Interviewer: The target is a bacterial VOC family protein, possibly a single domain of it: MVVADSLNPFGLHRITPYLIVPGVNSLIIFLQNIFEAELRGAPKMREDGSVMHAELSIGDSVVMMGEPTEEIRAIPASLYVYVPDCDKTYAKAIKEGGLSIMEPQNFPHGDRYGGIQDPSGNLWWIVTHIKK

The starting design is a minibinder of 93 residues: MEKLTEKTQENLIKFFKRNMENVLRLKPDPEMKKEFEKAYEEMKKNKDKAIEYNYKFLEIVKKYTSEKIYKFFKKMVEDGIKMILKKDKERQQ

Structure prediction before any mutation:
């Protein structure tokens, strides 16, 4: 069990991914579908109706996101995510519009994982730890 | 009903385009894309109707996507229109 970091009152770990990518609304839906992600409150909008800030919980972790601006360029990420059954989650990601980067396969260090690209351009390595 | 400012019309047009691109990222349906593009071009020629075209956006989403996608975008579009209009009123004062 991961204990909340005492350096903040919001229950965040020391590092939280912050995805600055186009298509935040569709990304929220995609992550809800494949990782059972949950919104942490309502998304906050800019004056022009774009999403300035949204937060999703995925298990014990939080991912933040916002639409890019002229001042803050898009910064897609590459994320390694442990799930109970990477084959099921990978298959669901493809069904929900993800693009395959690598089909799930076993690696010597004991992880089985595949890779997908989400609709906003982030890479997700969907991982299940298996003992050899 | 008070006429929309030019700035508000521009924001509503950009809002439509952003939402259209958002939905197409998730579901790149060619027929939905054609309907979005037609509505977008019509809205640019009828800027005083920009609010109505943003509701037309939701009609297109409902036609081509799941109930879950539609409900999500309905809330985001309605909230976005409210924000854009609120800021327009503040600018006029």
């Amino acid at each position: 069990m991961v204990v909340a970091d005492s350096l903040n009152p919001f229950g965040l770990h020391r590092i939280t991914p912050y995805l600055i990518v186009p298509g935040v609304n569709s990304l929220i839906i995609f992550l809800q579908n494949i990782f059972e992600a949950e919104l942490r409150g309502a998304p906050k909008m800019r004056e022009d109706g774009s999403v300035m800030h949204a937060e999703l919980s995925i298990g014990d972790s939080v991912v933040m996101m916002g639409e890019p601006t002229e001042e803050i360029r898009a910064i897609p990420a590459s994320l390694y995510v442990y799930v109970p059954d990477c084959d099921k989650t990978y298959a669901k990601a493809i069904k929900e519009g993800g693009l395959s980067i690598m089909e799930p396969q076993n690696f010597p260090h004991g992880d089985r994982y595949g890779g997908i690209q989400d609709p906003s351009g982030n890479l997700w390595w969907i991982v299940t730890h298996i003992k050899k | 009903m008070e006429k929309l400012t030019e700035k508000t019309q521009e924001n509503l047009i950009k809002f439509f385009k952003r939402n259209m691109e958002n939905v197409l990222r998730l579901k790149p349906d060619p027929e939905m894309k054609k309907e979005f593009e037609k509505a977008y071009e019509e809205m640019k020629k009828n800027k005083d109707k920009a609010i109505e075209y943003n509701y037309k956006f939701l009609e297109i989403v409902k036609k081509y996507t799941s109930e879950k996608i539609y409900k999500f975008f309905k809330k985001m579009v309605e909230d976005g229109i409210k924000m854009i209009l609120k800021k327009d009123k503040e600018r006029q004062q």

Where on the target does it sit?

Designer: It covers a helix bearing target N25, S26, I28, I29 and N33, and a loop bearing M45 and the acidic E47 and D48. The binder faces them with helices 1 and 4. All structures and outcomes here are computed predictions, with no experimental measurement behind them.

Interviewer: Each trial swaps binder residues in the running best. What does R25->L + F72->Y do?

Designer: The modelled interface holds about level, so the starting design stays. In helix 1, R25 rests against target P22, whereas leucine only grazes target G23, S26 and P119. In helix 4, tyrosine keeps the phenylalanine's packing against target N25, I28 and I29 and adds a hydrogen bond to N25. Binder R18 and I84 each lose an interaction with target D48, so gains and losses may cancel.

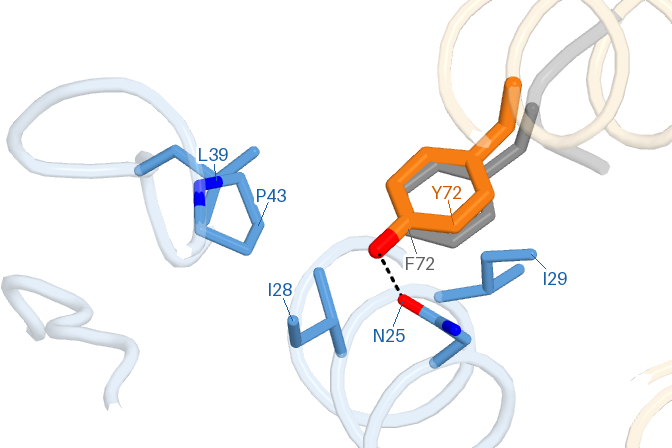
Binder F72->Y near target N25, I28 and I29, with the old side chain gray, the new one orange and target residues blue. The close-ups each come from a single predicted structure, whose polar contacts are dashed; the text follows the consensus of the predictions, so the two can differ.

Interviewer: How about L26->Y + F72->M?

Designer: The modelled interface deteriorates sharply. L26, in helix 1, lies against target S26 and I29, and F72 also covers that isoleucine. After the swaps, the binder has no reliable placement. Enlarging one side chain and removing the other's ring may spoil this hydrophobic fit, though their effects cannot be separated.

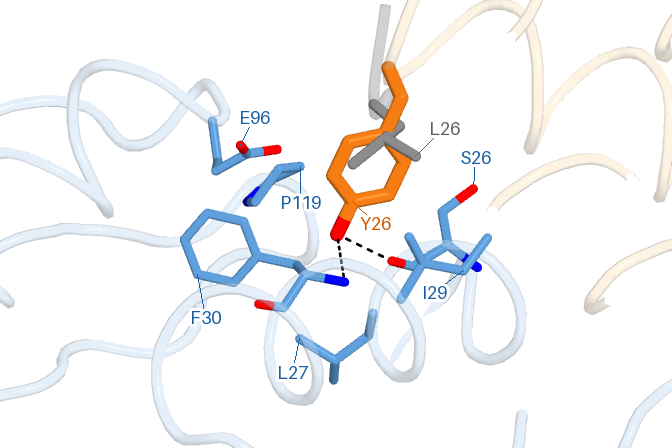
Binder L26->Y beside target S26, I29 and F30.

Interviewer: What happens with N22->F + L26->H + M76->Y?

Designer: There is a large deterioration in the modelled interface, leaving the binding position uncertain. N22, in helix 1, hydrogen bonds to target S26 and the backbone of N25 and S26, which a phenylalanine side chain cannot do. Histidine makes position 26 more polar, and tyrosine replaces a flexible helix 4 methionine nestled against target N25, P43 and M45. Any of these could contribute.

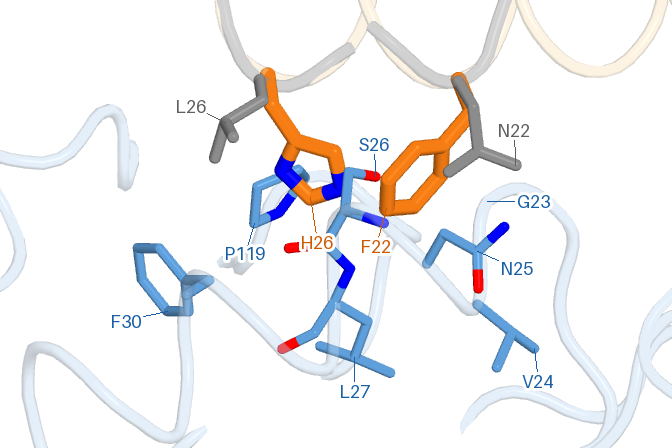
Binder N22->F + L26->H, overlaid on the earlier design's pose, near target G23, N25 and S26.

Interviewer: And R25->Y + K68->Y + F73->H?

Designer: The modelled interface deteriorates severely. Beforehand, R25 touches target P22, while in helix 4 K68 hydrogen bonds to target N33 and F73 leans on target N25 and I29. The variant's contacts cannot be trusted. Polar histidine may be a poor partner for the isoleucine, but it comes with two other swaps.

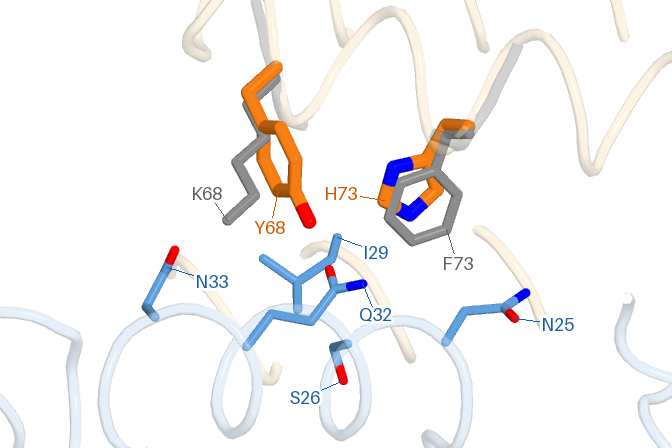
Binder K68->Y + F73->H with target N25, I29 and N33.

Interviewer: What does E37->K do on its own?

Designer: It leaves the modelled interface essentially unchanged and is not kept. Position 37 is in helix 2, where neither glutamate nor lysine makes lasting contact with the target, which probably explains why reversing the charge matters so little. Binder R25 gains a hydrogen bond to the backbone of target P119, without evident benefit.

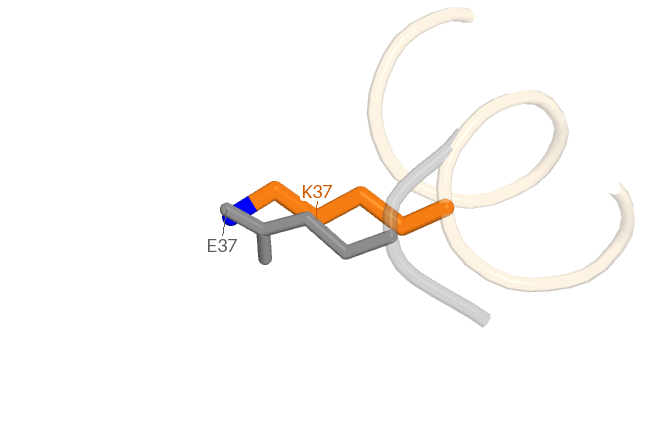
Binder E37->K, with no target residue near enough to draw.

Interviewer: How does F73->V fare?

Designer: The modelled interface deteriorates greatly, and the binder can no longer be placed with confidence. Valine is still hydrophobic, but probably too short to reach target N25 and I29 as the ring does. Its branching next to the backbone also suits a helix less well.

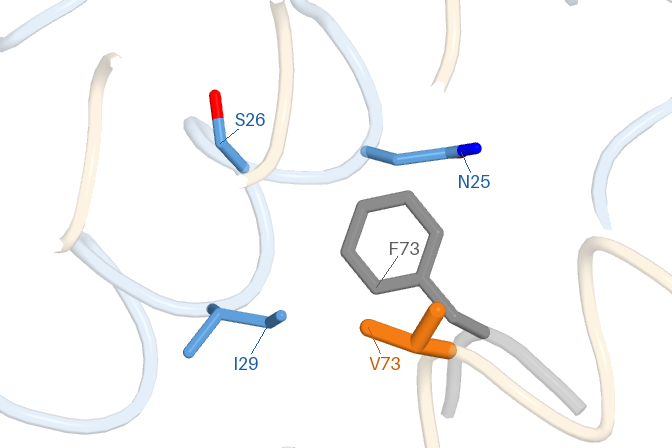
Binder F73->V next to target N25, S26 and I29.

Interviewer: What about N19->I?

Designer: This swap makes the modelled interface deteriorate steeply. N19, in helix 1, only brushes target N25, and the variant has no dependable pose, so the contacts do not explain the result. A small polar residue may be needed there for local shape.

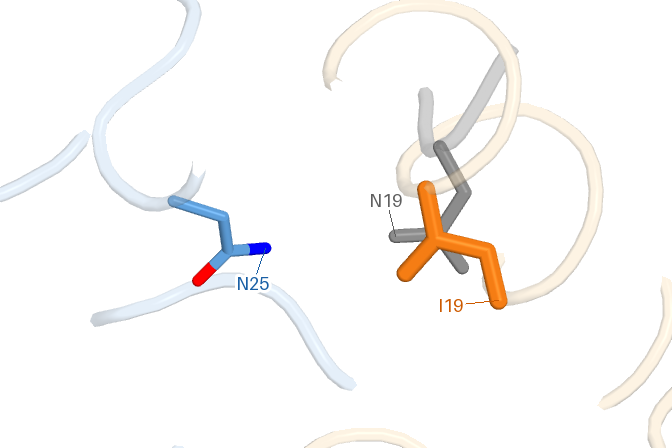
Binder N19->I alongside target N25.

Interviewer: And F72->V?

Designer: The modelled interface again deteriorates badly, with no convincing arrangement of the two proteins. The phenylalanine spans target N25, I28 and I29, and valine presumably cannot cover that much of the helix. Hydrophobicity alone seems insufficient at either 72 or 73.

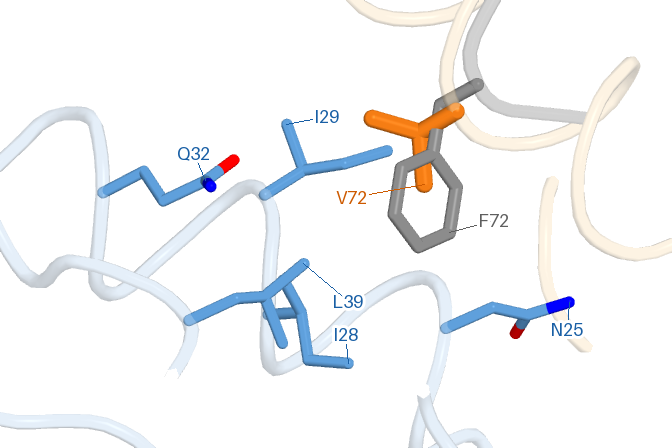
Binder F72->V facing target N25, I28 and I29.

Interviewer: What comes of R18->K + N22->V?

Designer: A major deterioration of the modelled interface, with the binder's position unresolved. R18, in helix 1, forms a salt bridge with target D48, hydrogen bonds to its backbone and touches target S50. Lysine keeps the charge but has less reach and fewer hydrogen bond donors. Valine cannot reproduce the side chain bonds from N22 to target N25 and S26. Either change might be responsible.

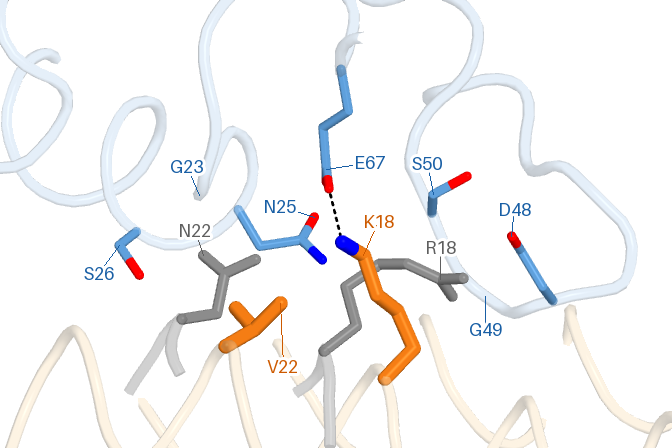
Binder R18->K + N22->V among target N25, S26, D48 and S50.

Interviewer: What about R18->K + K68->Y + F73->Q?

Designer: The modelled interface deteriorates drastically, so the starting design remains the running best. The original residues engage target D48, N33 and I29 respectively, and no trustworthy pose shows what their replacements do. Losing the ring at 73 is a plausible cause, given the valine result, but this trial does not isolate it.

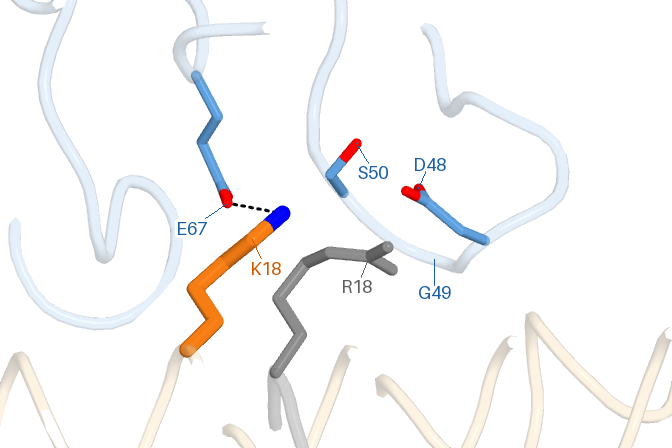
Binder R18->K near target D48, G49, S50 and E67.

Interviewer: How does N46->D + M76->Q + V77->A turn out?

Designer: The modelled interface improves, and all three swaps enter the running best. Glutamine at 76 keeps methionine's packing against target N25 and M45, gives up P43 and adds a hydrogen bond to N25. An amide of similar length plausibly suits that polar neighbor. Binder positions 46, in a loop, and 77, in helix 4, have no sustained target contact before or after, but could act indirectly, so the credit stays with the set. Binder N22 loses its bond to the backbone of target N25.

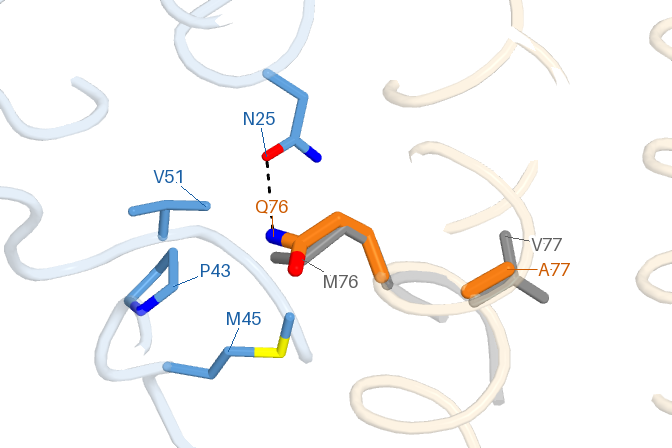
Binder M76->Q + V77->A with target N25, P43 and M45.

Interviewer: What is the effect of R18->H?

Designer: It improves the modelled interface and is carried forward. Histidine gives up arginine's salt bridge and backbone hydrogen bond with target D48, and rests against target S50 and E67. Binder K14 and F15 now touch target D48, and N22 regains its bond to the target N25 backbone, while K87 leaves target E47. The shorter side chain may let helix 1 settle differently, and the salt bridge appears dispensable here.

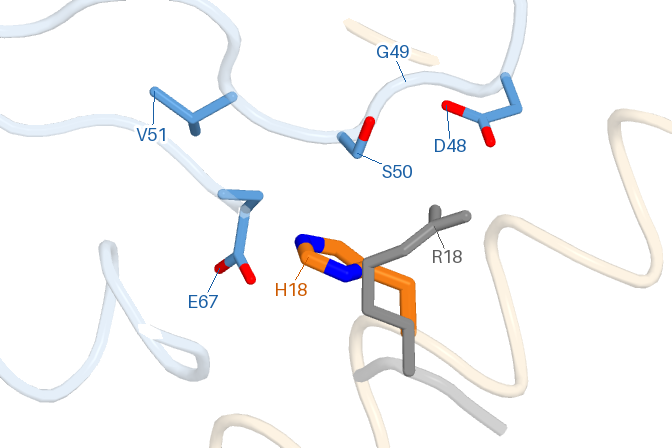
Binder R18->H beside target D48, S50 and E67.

Interviewer: And G80->Y?

Designer: With this swap the modelled interface improves, giving a new running best. The glycine, in helix 4, hardly reaches target M45. Tyrosine lies against target M45, E47 and G49 and hydrogen bonds to the E47 backbone, apparently filling vacant space beside the loop. Binder H18 also gains a hydrogen bond to target E67, although N11 and F15 lose contact with target D48.

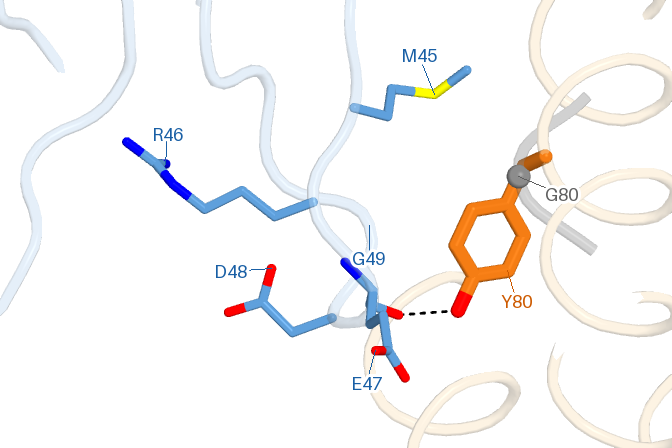
Binder G80->Y next to target M45, E47 and G49.

Interviewer: What happens with H18->R + N22->D?

Designer: The modelled interface improves, and both swaps are kept. Arginine returns, trading histidine's hydrogen bond to target E67 for the salt bridge and backbone bond with target D48. Aspartate hydrogen bonds to target N25, but drops asparagine's bonds to S26 and the helix backbone, and sits near the like charge of target E67. Binder R25 also loses a bond to the target P119 backbone. These mixed changes do not fully explain the gain. Since histidine does better in the earlier setting, the preference at 18 may depend on its neighbors, with arginine perhaps offsetting the new negative charge.

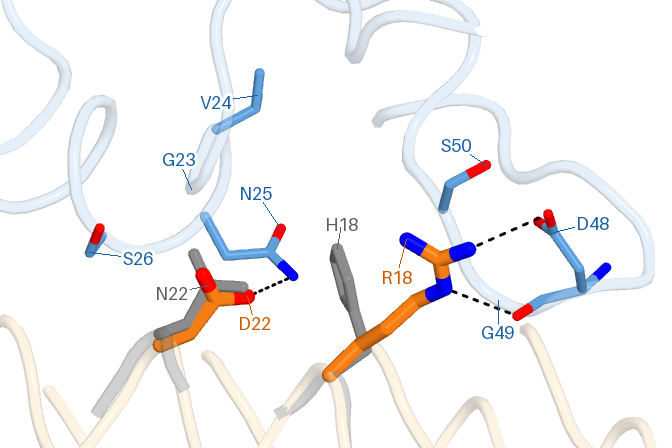
Binder H18->R + N22->D among target N25, S26, D48 and S50.

Interviewer: What does F72->M do by itself?

Designer: The modelled interface deteriorates, so phenylalanine stays. Methionine reaches the same target residues, N25, I28 and I29, but a flexible chain may cover them less snugly than a flat ring. Binder D22 loses its hydrogen bond to target N25, and K14 and R25 slip away from target D48 and S26. New contacts with target M45 and G23 apparently do not compensate.

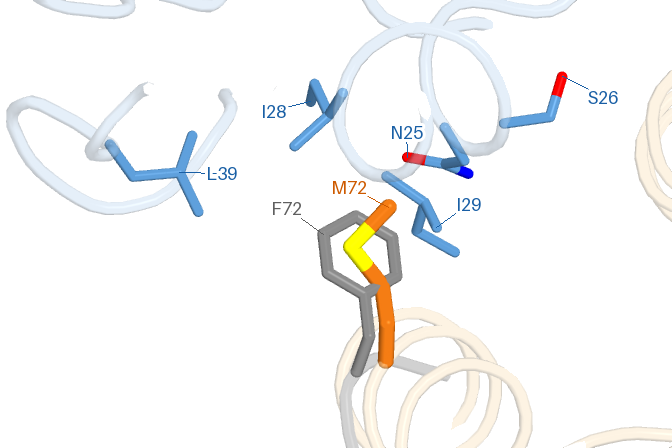
Binder F72->M facing target N25, I28 and I29.

Interviewer: How about R18->Q + I69->V + F72->E?

Designer: The modelled interface deteriorates heavily, and the running best stands. Glutamine keeps the backbone bond to target D48 but cannot form the salt bridge. Valine at 69, in helix 4, touches target I29 as isoleucine does. Glutamate at 72 retains only target I29, putting a charge against a hydrophobic surface, and binder K68 loses its hydrogen bond to target N33. The missing ring is a likely contributor, given the other trials at 72.

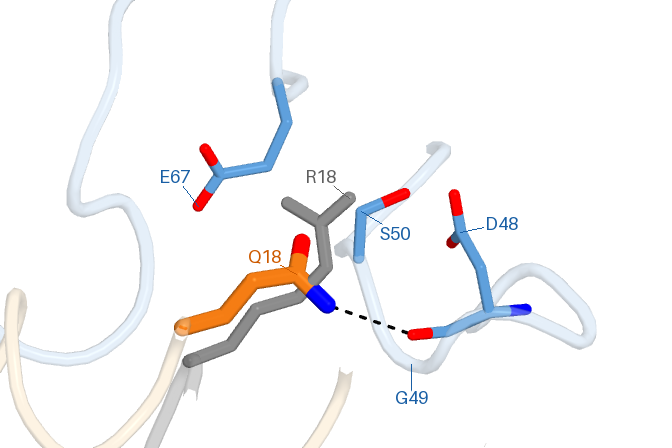
Binder R18->Q near target D48, G49 and S50.

Interviewer: Which design is best overall?

Designer: The one carrying N22->D + N46->D + M76->Q + V77->A + G80->Y, with arginine back at 18. Its modelled interface improves greatly over the start and is predicted with confidence. Its sequence is: MEKLTEKTQENLIKFFKRNMEDVLRLKPDPEMKKEFEKAYEEMKKDKDKAIEYNYKFLEIVKKYTSEKIYKFFKKQAEDYIKMILKKDKERQQ

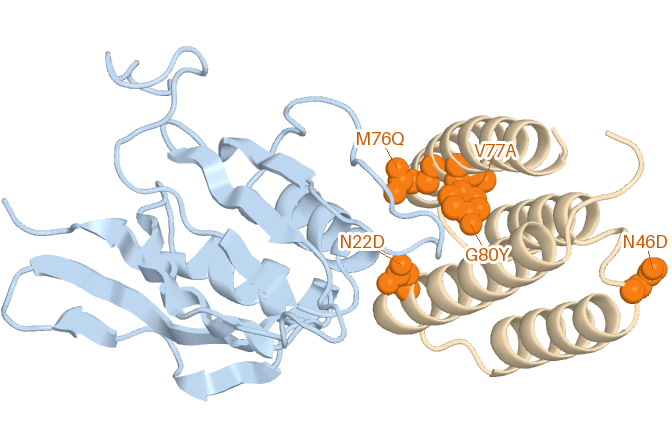
The whole final complex, with the target pale blue, the binder pale orange and side chains that differ from the start as orange spheres.

Interviewer: So what does this target want from a binder?

Designer: The predictions favor aromatic rings at binder 72 and 73 against the target helix, with binder L26 and I69 helping to cover target I29. Around target N25, they favor hydrogen bonding partners such as binder D22 and Q76, though neither swap is tested alone.

Along the target loop, they favor tyrosine at binder 80, which both packs and bonds to the backbone. The best design also meets the loop's acids with positive charges: binder R18 pairs with target D48, and binder K87 and R91 with target E47. Histidine can serve at 18 too, so that charge seems optional.

The predictions argue against replacing either phenylalanine with valine, using methionine at 72, or putting isoleucine at 19. Hydrophobic residues at 22 and rings at 26 also look unfavorable, although that evidence comes only from combined swaps.